The target was a DUF2442 domain-containing protein from Pseudomonadota, with the sequence: MFPDVIAVETLPDYCLLLTFANNEQKRFDMKPYLHATVFQPLKDPNIFNRAHVDYGTVAWSDDIDIAPETLYSLSV

Its site combined a largely hydrophobic helical patch with an aspartate-rich stretch of loop and strand. The starting binder was an antibody Fv: VH: EVQLQESGPGLVQPSQSLSITCTVSGFDINKHSIHWVRQSPGKGLEWLGVIFSSGYISYNAAFISRLSISKDNSKSQVFFKMNSLQTNDTAIYFCVRMPTRRDNFSYWGQGTLVTVSA VL: DVLMTQTPLSLPVSLGDQASISCRSSQTLDDPLIRGALEWYLQKPGQSPKLLIYKVSNRASGVPDRFSGSGSGTDFTLKISRVEAADLGVYYCFQDEYPPLTFGGGTKLEIK

Co-folded model of the target and the binder:
Amino acid sequence: MFPDVIAVETLPDYCLLLTFANNEQKRFDMKPYLHATVFQPLKDPNIFNRAHVDYGTVAWSDDIDIAPETLYSLSV
Amino acid sequence: EVQLQESGPGLVQPSQSLSITCTVSGFDINKHSIHWVRQSPGKGLEWLGVIFSSGYISYNAAFISRLSISKDNSKSQVFFKMNSLQTNDTAIYFCVRMPTRRDNFSYWGQGTLVTVSA
Amino acid sequence: DVLMTQTPLSLPVSLGDQASISCRSSQTLDDPLIRGALEWYLQKPGQSPKLLIYKVSNRASGVPDRFSGSGSGTDFTLKISRVEAADLGVYYCFQDEYPPLTFGGGTKLEIK
Repeated sequence: MFPDVIAVETLPDYCLLLTFANNEQKRFDMKPYLHATVFQPLKDPNIFNRAHVDYGTVAWSDDIDIAPETLYSLSV
Repeated sequence: EVQLQESGPGLVQPSQSLSITCTVSGFDINKHSIHWVRQSPGKGLEWLGVIFSSGYISYNAAFISRLSISKDNSKSQVFFKMNSLQTNDTAIYFCVRMPTRRDNFSYWGQGTLVTVSA
Repeated sequence: DVLMTQTPLSLPVSLGDQASISCRSSQTLDDPLIRGALEWYLQKPGQSPKLLIYKVSNRASGVPDRFSGSGSGTDFTLKISRVEAADLGVYYCFQDEYPPLTFGGGTKLEIK
């Protein structure tokens, strides 16, 4: 079981600062995952900066979000 | 009910341009991506590109020099234009709403046959 | 480009047989931020492709449980436990992790 994301801030260089429901803050680097077709729009900083919490994870739009089960384990 | 419908010219002469309009209903293209796929006897199913909800476009690199995709959110229409057609561009062209992590449905138009012939 | 190789190209069956279709990708499909990038479609003559399986193993709405998908990495399988006439047509695997998005070459399921 992994905690929900409750807040997200964008950082330089395609990084996210995540706050989880257990009050931990972790950083997540998106760069290794930008190859995926669904994430191609994130290369535009105006789109990347729209990151927000939705359904306990990070989304940028209705058609772009992250699987929540991996964010906690992959964040540092 | 989600529907997509392609409208194209049918016949095109070699070296001419192809324009296809995808008209959608039952959903909002400012919230969903629309993909373009074609199907031909020689090459099967080929993905051509996608326009995302934001208007961001990703093209198949093999077509990027001659393909443009655009849309008009207010008209619920996506536009496909491909230049410099050859006979091997003869295919059925589809617009497609593909599944996302949140939406486990795939919706295809009926397709429009485009024949490239003298 | 990720090459999707399907085997067999043609699969003749009798009604009621089990059928098994293989799809191999030239790259591992393993992005942890998206939950499986592998889908299966069925196209019947004169129709557009219809989604059967998404995210490797999940049946689309209305798809009977005699269809099952499995696999990981580069090797994926679609099984049909008891083929019915409605199952005949061409099956395609499809990956949506790496652009360009790519389909397999198809497997025609047909009567012996």

All structures and binding effects described here were computed, not measured. Numbering is sequential along each chain; binder residues are marked VH or VL, and unmarked residues belong to the target.

## Design 1: VH Ser54Thr/Arg102Leu, VL Asp31Trp/Pro32Thr

VH Arg102 had formed salt bridges with Asp54 and Asp65, and VL Pro32 had rested against Tyr33, Thr70 and Leu74. The other two residues made only glancing contact. The design ranked about level with the start, which remained the current lead. The salt bridges and proline packing disappeared, perhaps offset by VH Thr54 reaching Ile47 and the VL Thr32 backbone hydrogen-bonding to Thr70.

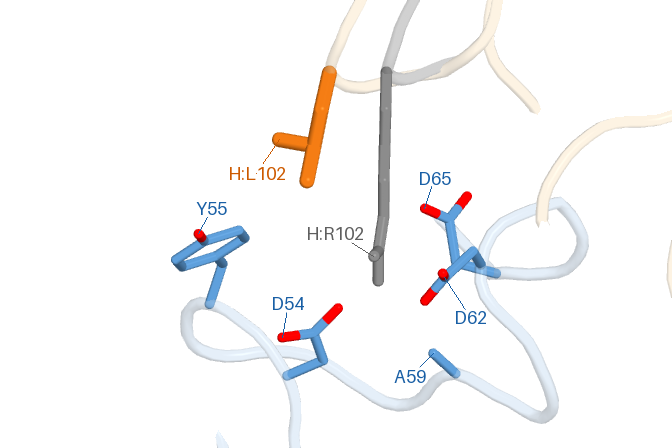
VH Arg102Leu near Asp54, Tyr55 and Asp65, with the old side chain gray, the new one orange and target residues blue. Each close-up shows one of several predicted models, with close polar atoms joined by dashes; the text counts only contacts that most of the models share.

## Design 2: VL Asp31Asn

This CDR-L1 aspartate had only grazed Tyr33, His35 and Ala36. Asparagine outperformed it in silico, and the design became the current lead. VL Asn31 lay against Tyr33 and hydrogen-bonded to its backbone, probably because an amide can donate a bond that a carboxylate cannot.

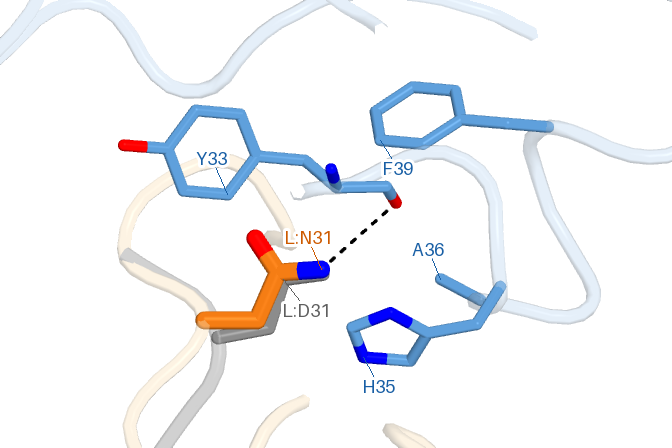
VL Asp31Asn beside Tyr33, His35 and Ala36.

## Design 3: VH Ser54Leu

The CDR-H2 serine had brushed Ile47. Replacing it left the ranking essentially unchanged, and the mutation was not kept. Leucine reached Ile47, Arg50 and Ser61, but this extra packing apparently added little by itself.

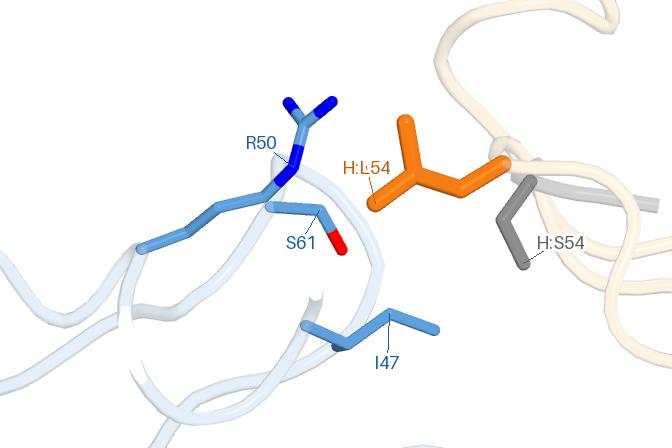
VH Ser54Leu with Ile47, Arg50 and Ser61.

## Design 4: VH Ser33Asn

This CDR-H1 serine had hydrogen-bonded to Asp63 through both backbone and side chain. The mutation was expected to hurt binding severely. Asparagine kept only the backbone bond, while VH Ser53 lost its own backbone bond to Asp63 and VH Phe52 left Ile64. Asparagine seemingly unsettled the network around Asp63.

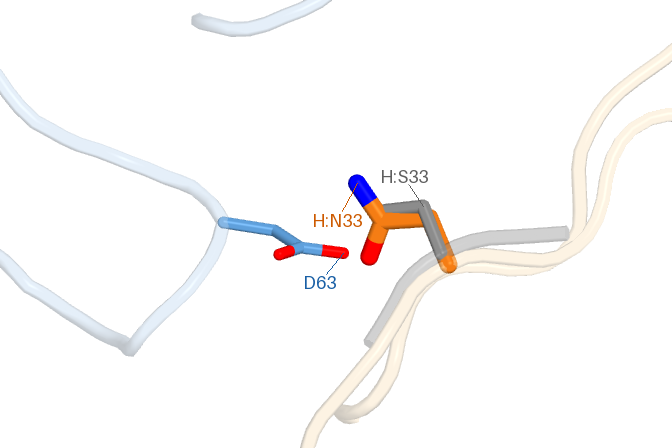
VH Ser33Asn beside Asp63.

## Design 5: VH Ser33Tyr, VL Asn31Ile/Arg35Ile/Lys55Gln

VH Ser33 had bonded to Asp63, VL Asn31 to Tyr33 and VL Arg35 to Asp65, while VL Lys55 skimmed Glu69. The design ranked far lower than the current lead. VH Tyr33 found backbone partners in Val38 and Asp63, but the isoleucines gave up the Tyr33 hydrogen bond and the Asp65 salt bridge. Those losses plausibly contributed, though no mutation was isolated.

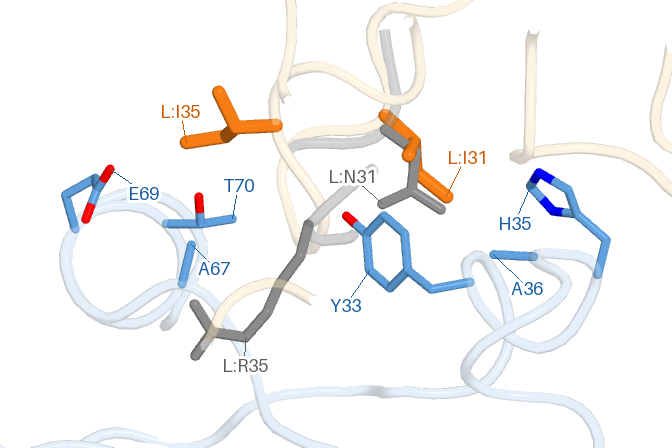
VL Asn31Ile/Arg35Ile near Tyr33, Ala67 and Glu69, with the old binder laid onto the new pose.

## Design 6: VL Leu101Arg

The CDR-L3 leucine had made marginal contact with Thr37. Arginine underperformed in silico. It packed against Thr37, but VL Arg35 lost packing with Asp65 and Ala67, and VH Arg102 lost a salt bridge to Asp62. The long, charged side chain may have shifted neighboring loops.

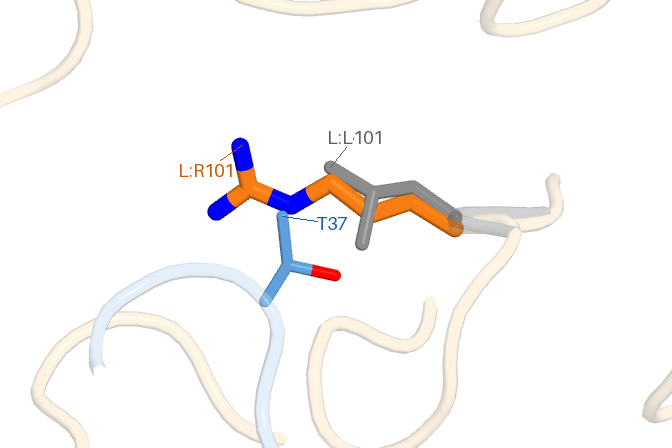
VL Leu101Arg next to Thr37.

## Design 7: VH Phe52Arg, VL Ile34Val/Glu97Tyr/Tyr98Asn

VH Phe52 had covered Val38, Pro41 and Ile64, VL Ile34 had touched Phe39, and VL Glu97 and VL Tyr98 had engaged His35. This combination ranked far lower. No reliable binding mode emerged, so new contacts could not be assigned. Placing a charge against the hydrophobic patch was one possible cause.

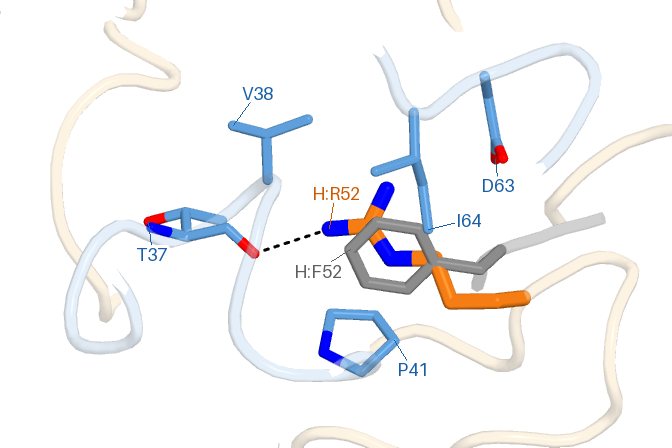
VH Phe52Arg with Val38, Pro41 and Ile64.

## Design 8: VH Ser53Gly/Tyr56Gln, VL Leu33Tyr/Pro99Ser

VL Leu33 had nestled among Phe28, Met30, Tyr33, Phe39 and Ile66, its backbone bonded to Ala67. VH Ser53 had bonded to Asp63, VH Tyr56 had covered Gln40 and Pro41, and VL Pro99 had grazed Thr37. In silico, the design underperformed badly. VL Tyr33 retained only Phe39, suggesting a poor fit in the pocket. A lost hydrogen bond to Asp63 and lost packing against Gln40 may also have counted.

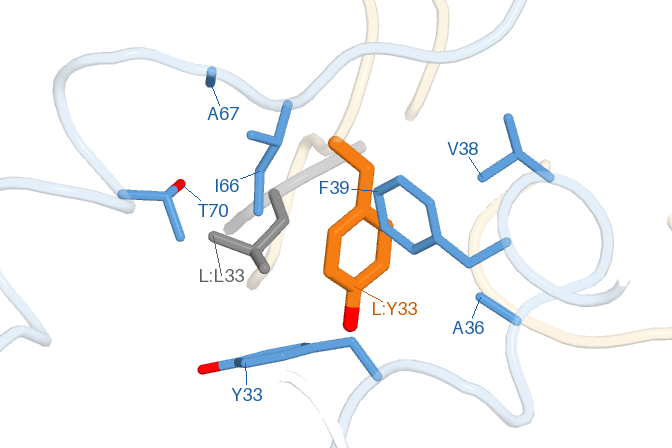
VL Leu33Tyr near Tyr33, Phe39 and Ile66.

## Design 9: VH Tyr56Gln/Ser58Tyr, VL Lys55Arg/Tyr98His

VH Tyr56 and VH Ser58 had both engaged Gln40, VL Tyr98 had leaned on His35, and VL Lys55 had skimmed Glu69. Together the mutations were expected to hurt. VL Arg55 gained a salt bridge to Glu69, and VH Tyr58 covered Thr37 and Gln40. These gains apparently did not repay the packing lost with the two original tyrosines.

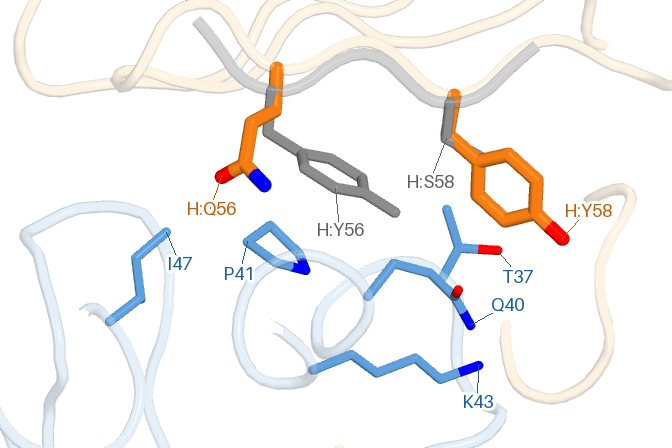
VH Tyr56Gln/Ser58Tyr beside Thr37, Gln40 and Pro41.

## Design 10: VH Phe52Ile/Tyr56Asn/Thr100Arg, VL Asp96Tyr

Both CDR-H2 aromatics had packed around Pro41, whereas VH Thr100 and VL Asp96 had scarcely reached Asp62 and Thr37, respectively. The design ranked far below the current lead. It could not be placed confidently on the target, leaving the removal of both rings a plausible but unproven explanation.

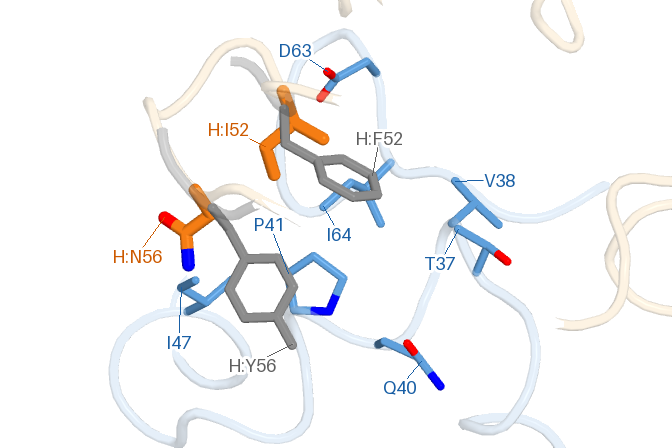
VH Phe52Ile/Tyr56Asn with Val38, Gln40 and Pro41.

## Design 11: VH Tyr56Asp/Arg101Tyr/Arg102Gln, VL Arg35Phe

The three arginines had shared salt bridges to Asp54, Asp62 and Asp65, and VH Tyr56 had covered Gln40 and Pro41. Their replacements underperformed in silico. VH Tyr101 lay along Asp65 through Pro68, but VL Phe35 found no stable partner and VH Asp56 only grazed Pro41. Neutral packing was probably a poor substitute for charge pairing on this acidic surface.

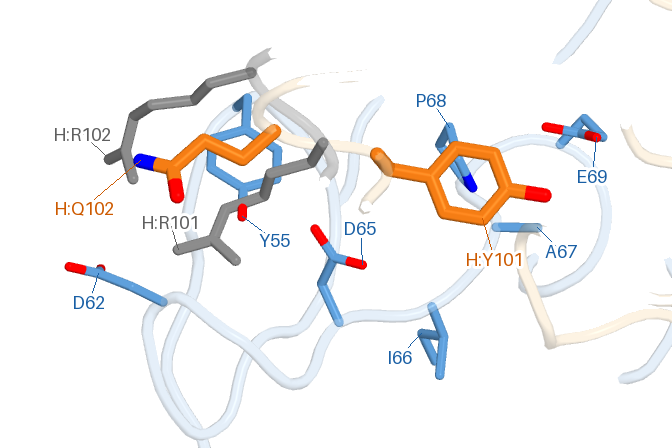
VH Arg101Tyr/Arg102Gln near Tyr55, Asp62, Asp65 and Pro68.

## Design 12: VH Ser33Lys

The serine had held Asp63 with two hydrogen bonds. Lysine ranked about the same and was not adopted. It kept the backbone bond and added one to the backbone of Asp63. Its flexibility and charge may have suited this acidic spot, so size alone did not explain the asparagine result.

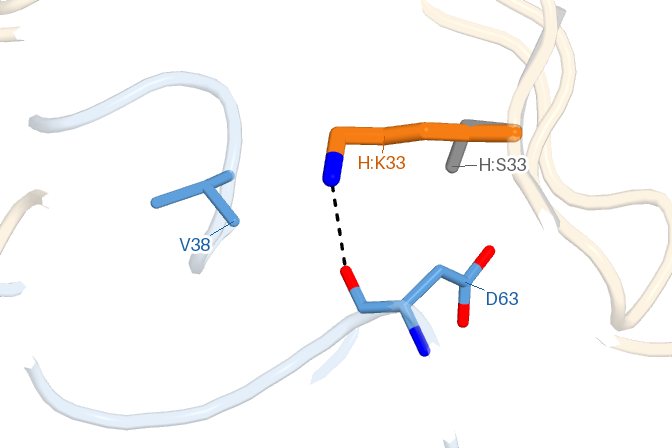
VH Ser33Lys with Val38 and Asp63.

## Design 13: VH Tyr56Asn/Ser58Asn/Arg101Asn, VL Arg35Ser

VH Tyr56 and VH Ser58 had contacted Gln40, VH Arg101 had bridged Asp54, Asp62 and Asp65, and VL Arg35 had paired with Asp65. The set ranked lower. VH Asn101 still hydrogen-bonded to Asp65, but VL Ser35 disengaged and contact with Gln40 faded. Reduced charge complementarity was again a likely contributor.

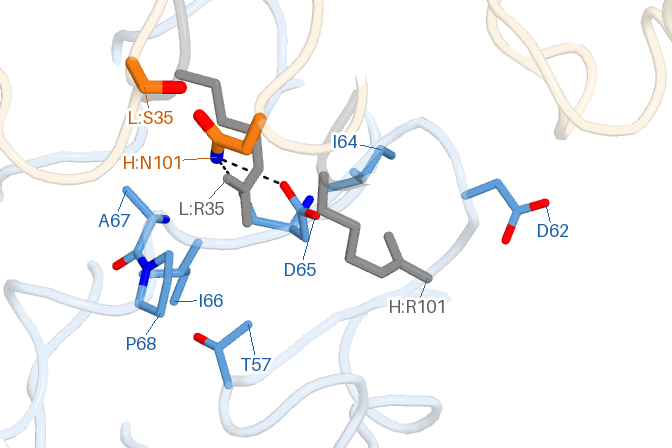
VH Arg101Asn and VL Arg35Ser near Asp62, Asp65 and Ala67.

## Design 14: VH Ser54Thr/Arg102Lys, VL Asn31Ser/Leu101Trp

VH Arg102 had paired with Asp54 and Asp62, and VL Asn31 had bonded to Tyr33. VH Ser54 had brushed Ile47, and VL Leu101 had brushed Thr37. The mutations were expected to hurt considerably. Lysine preserved both salt bridges, but VL Ser31 lost the Tyr33 bond. VL Trp101 engaged Thr37 while VL Arg35 lost packing, echoing design 6 and suggesting crowding.

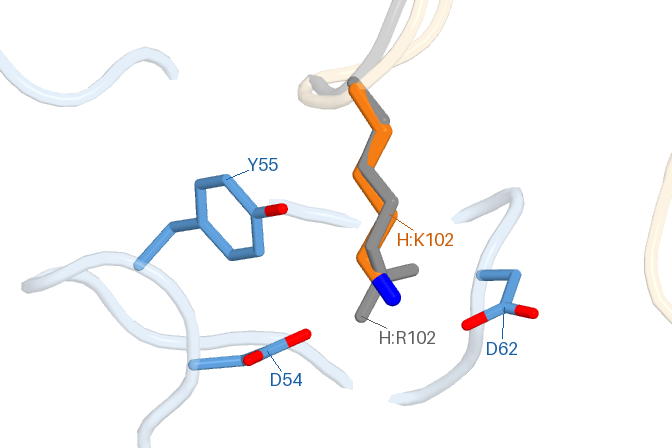
VH Arg102Lys beside Asp54, Tyr55 and Asp62.

## Design 15: VH Ser54Leu/Ser58Val, VL Ile34Leu/Glu97Asp

VH Ser54 had grazed Ile47, VH Ser58 had bonded to Gln40, VL Ile34 had touched Phe39, and VL Glu97 had bonded to His35. The design ranked higher and became the current lead. VH Leu54 packed against Ile47 and Arg50, and VH Val58 against Thr37 and Gln40. VL Asp97 added a backbone bond to His35, while VL Leu34 made only light contact. Since VH Ser54Leu alone had been neutral, the gain probably required at least one of the other mutations.

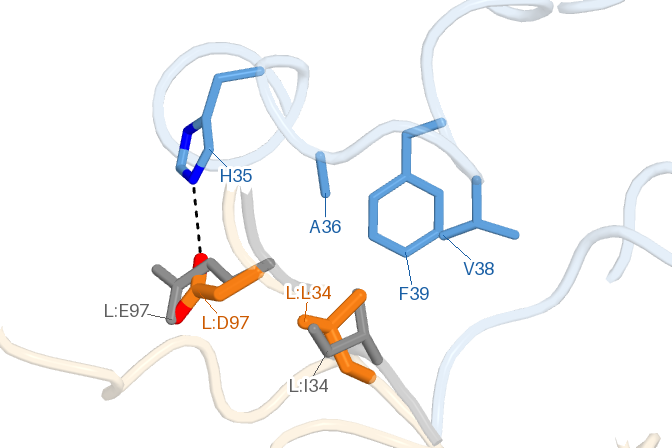
VL Ile34Leu/Glu97Asp with His35, Val38 and Phe39.

## What the predictions favored

Design 15 was the best overall and ranked far above the start, with a confidently predicted interface. It carried VH Ser54Leu/Ser58Val and VL Asp31Asn/Ile34Leu/Glu97Asp: VH: EVQLQESGPGLVQPSQSLSITCTVSGFDINKHSIHWVRQSPGKGLEWLGVIFSLGYIVYNAAFISRLSISKDNSKSQVFFKMNSLQTNDTAIYFCVRMPTRRDNFSYWGQGTLVTVSA VL: DVLMTQTPLSLPVSLGDQASISCRSSQTLDNPLLRGALEWYLQKPGQSPKLLIYKVSNRASGVPDRFSGSGSGTDFTLKISRVEAADLGVYYCFQDDYPPLTFGGGTKLEIK

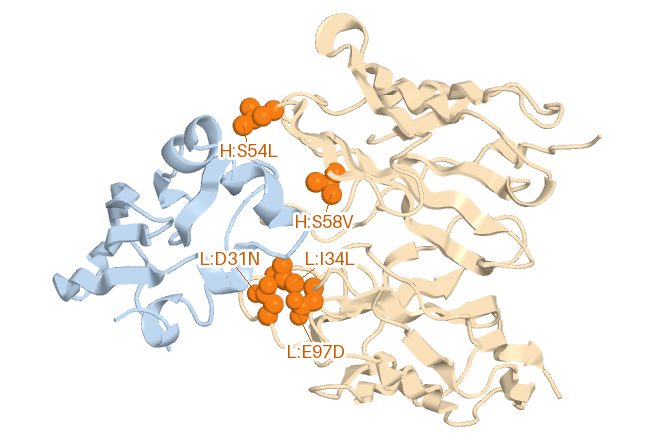
The final complex, with the target pale blue, the binder pale orange and side chains that differ from the start as orange spheres.

On the hydrophobic side of the site, the predictions favored leucine at VL 33 in the pocket around Phe39, and aromatic rings at VH 52 and VH 56 around Pro41. On the acidic side, they favored arginines at VH 101 and VL 35, with serines at VH 33 and VH 53 holding Asp63. Most of these preferences rested on combined mutations. The clearest isolated gain was an amide at VL 31 facing the Tyr33 backbone. Aliphatic residues at VH 54, VH 58 and VL 34, with aspartate at VL 97, were expected to help as a group.

The changes to avoid were asparagine at VH 33, although lysine was tolerated there, larger side chains at VL 101, and combinations that removed the CDR-H2 rings, the pocket leucine or several arginines. New contacts seldom raised the ranking when they came at the cost of established ones.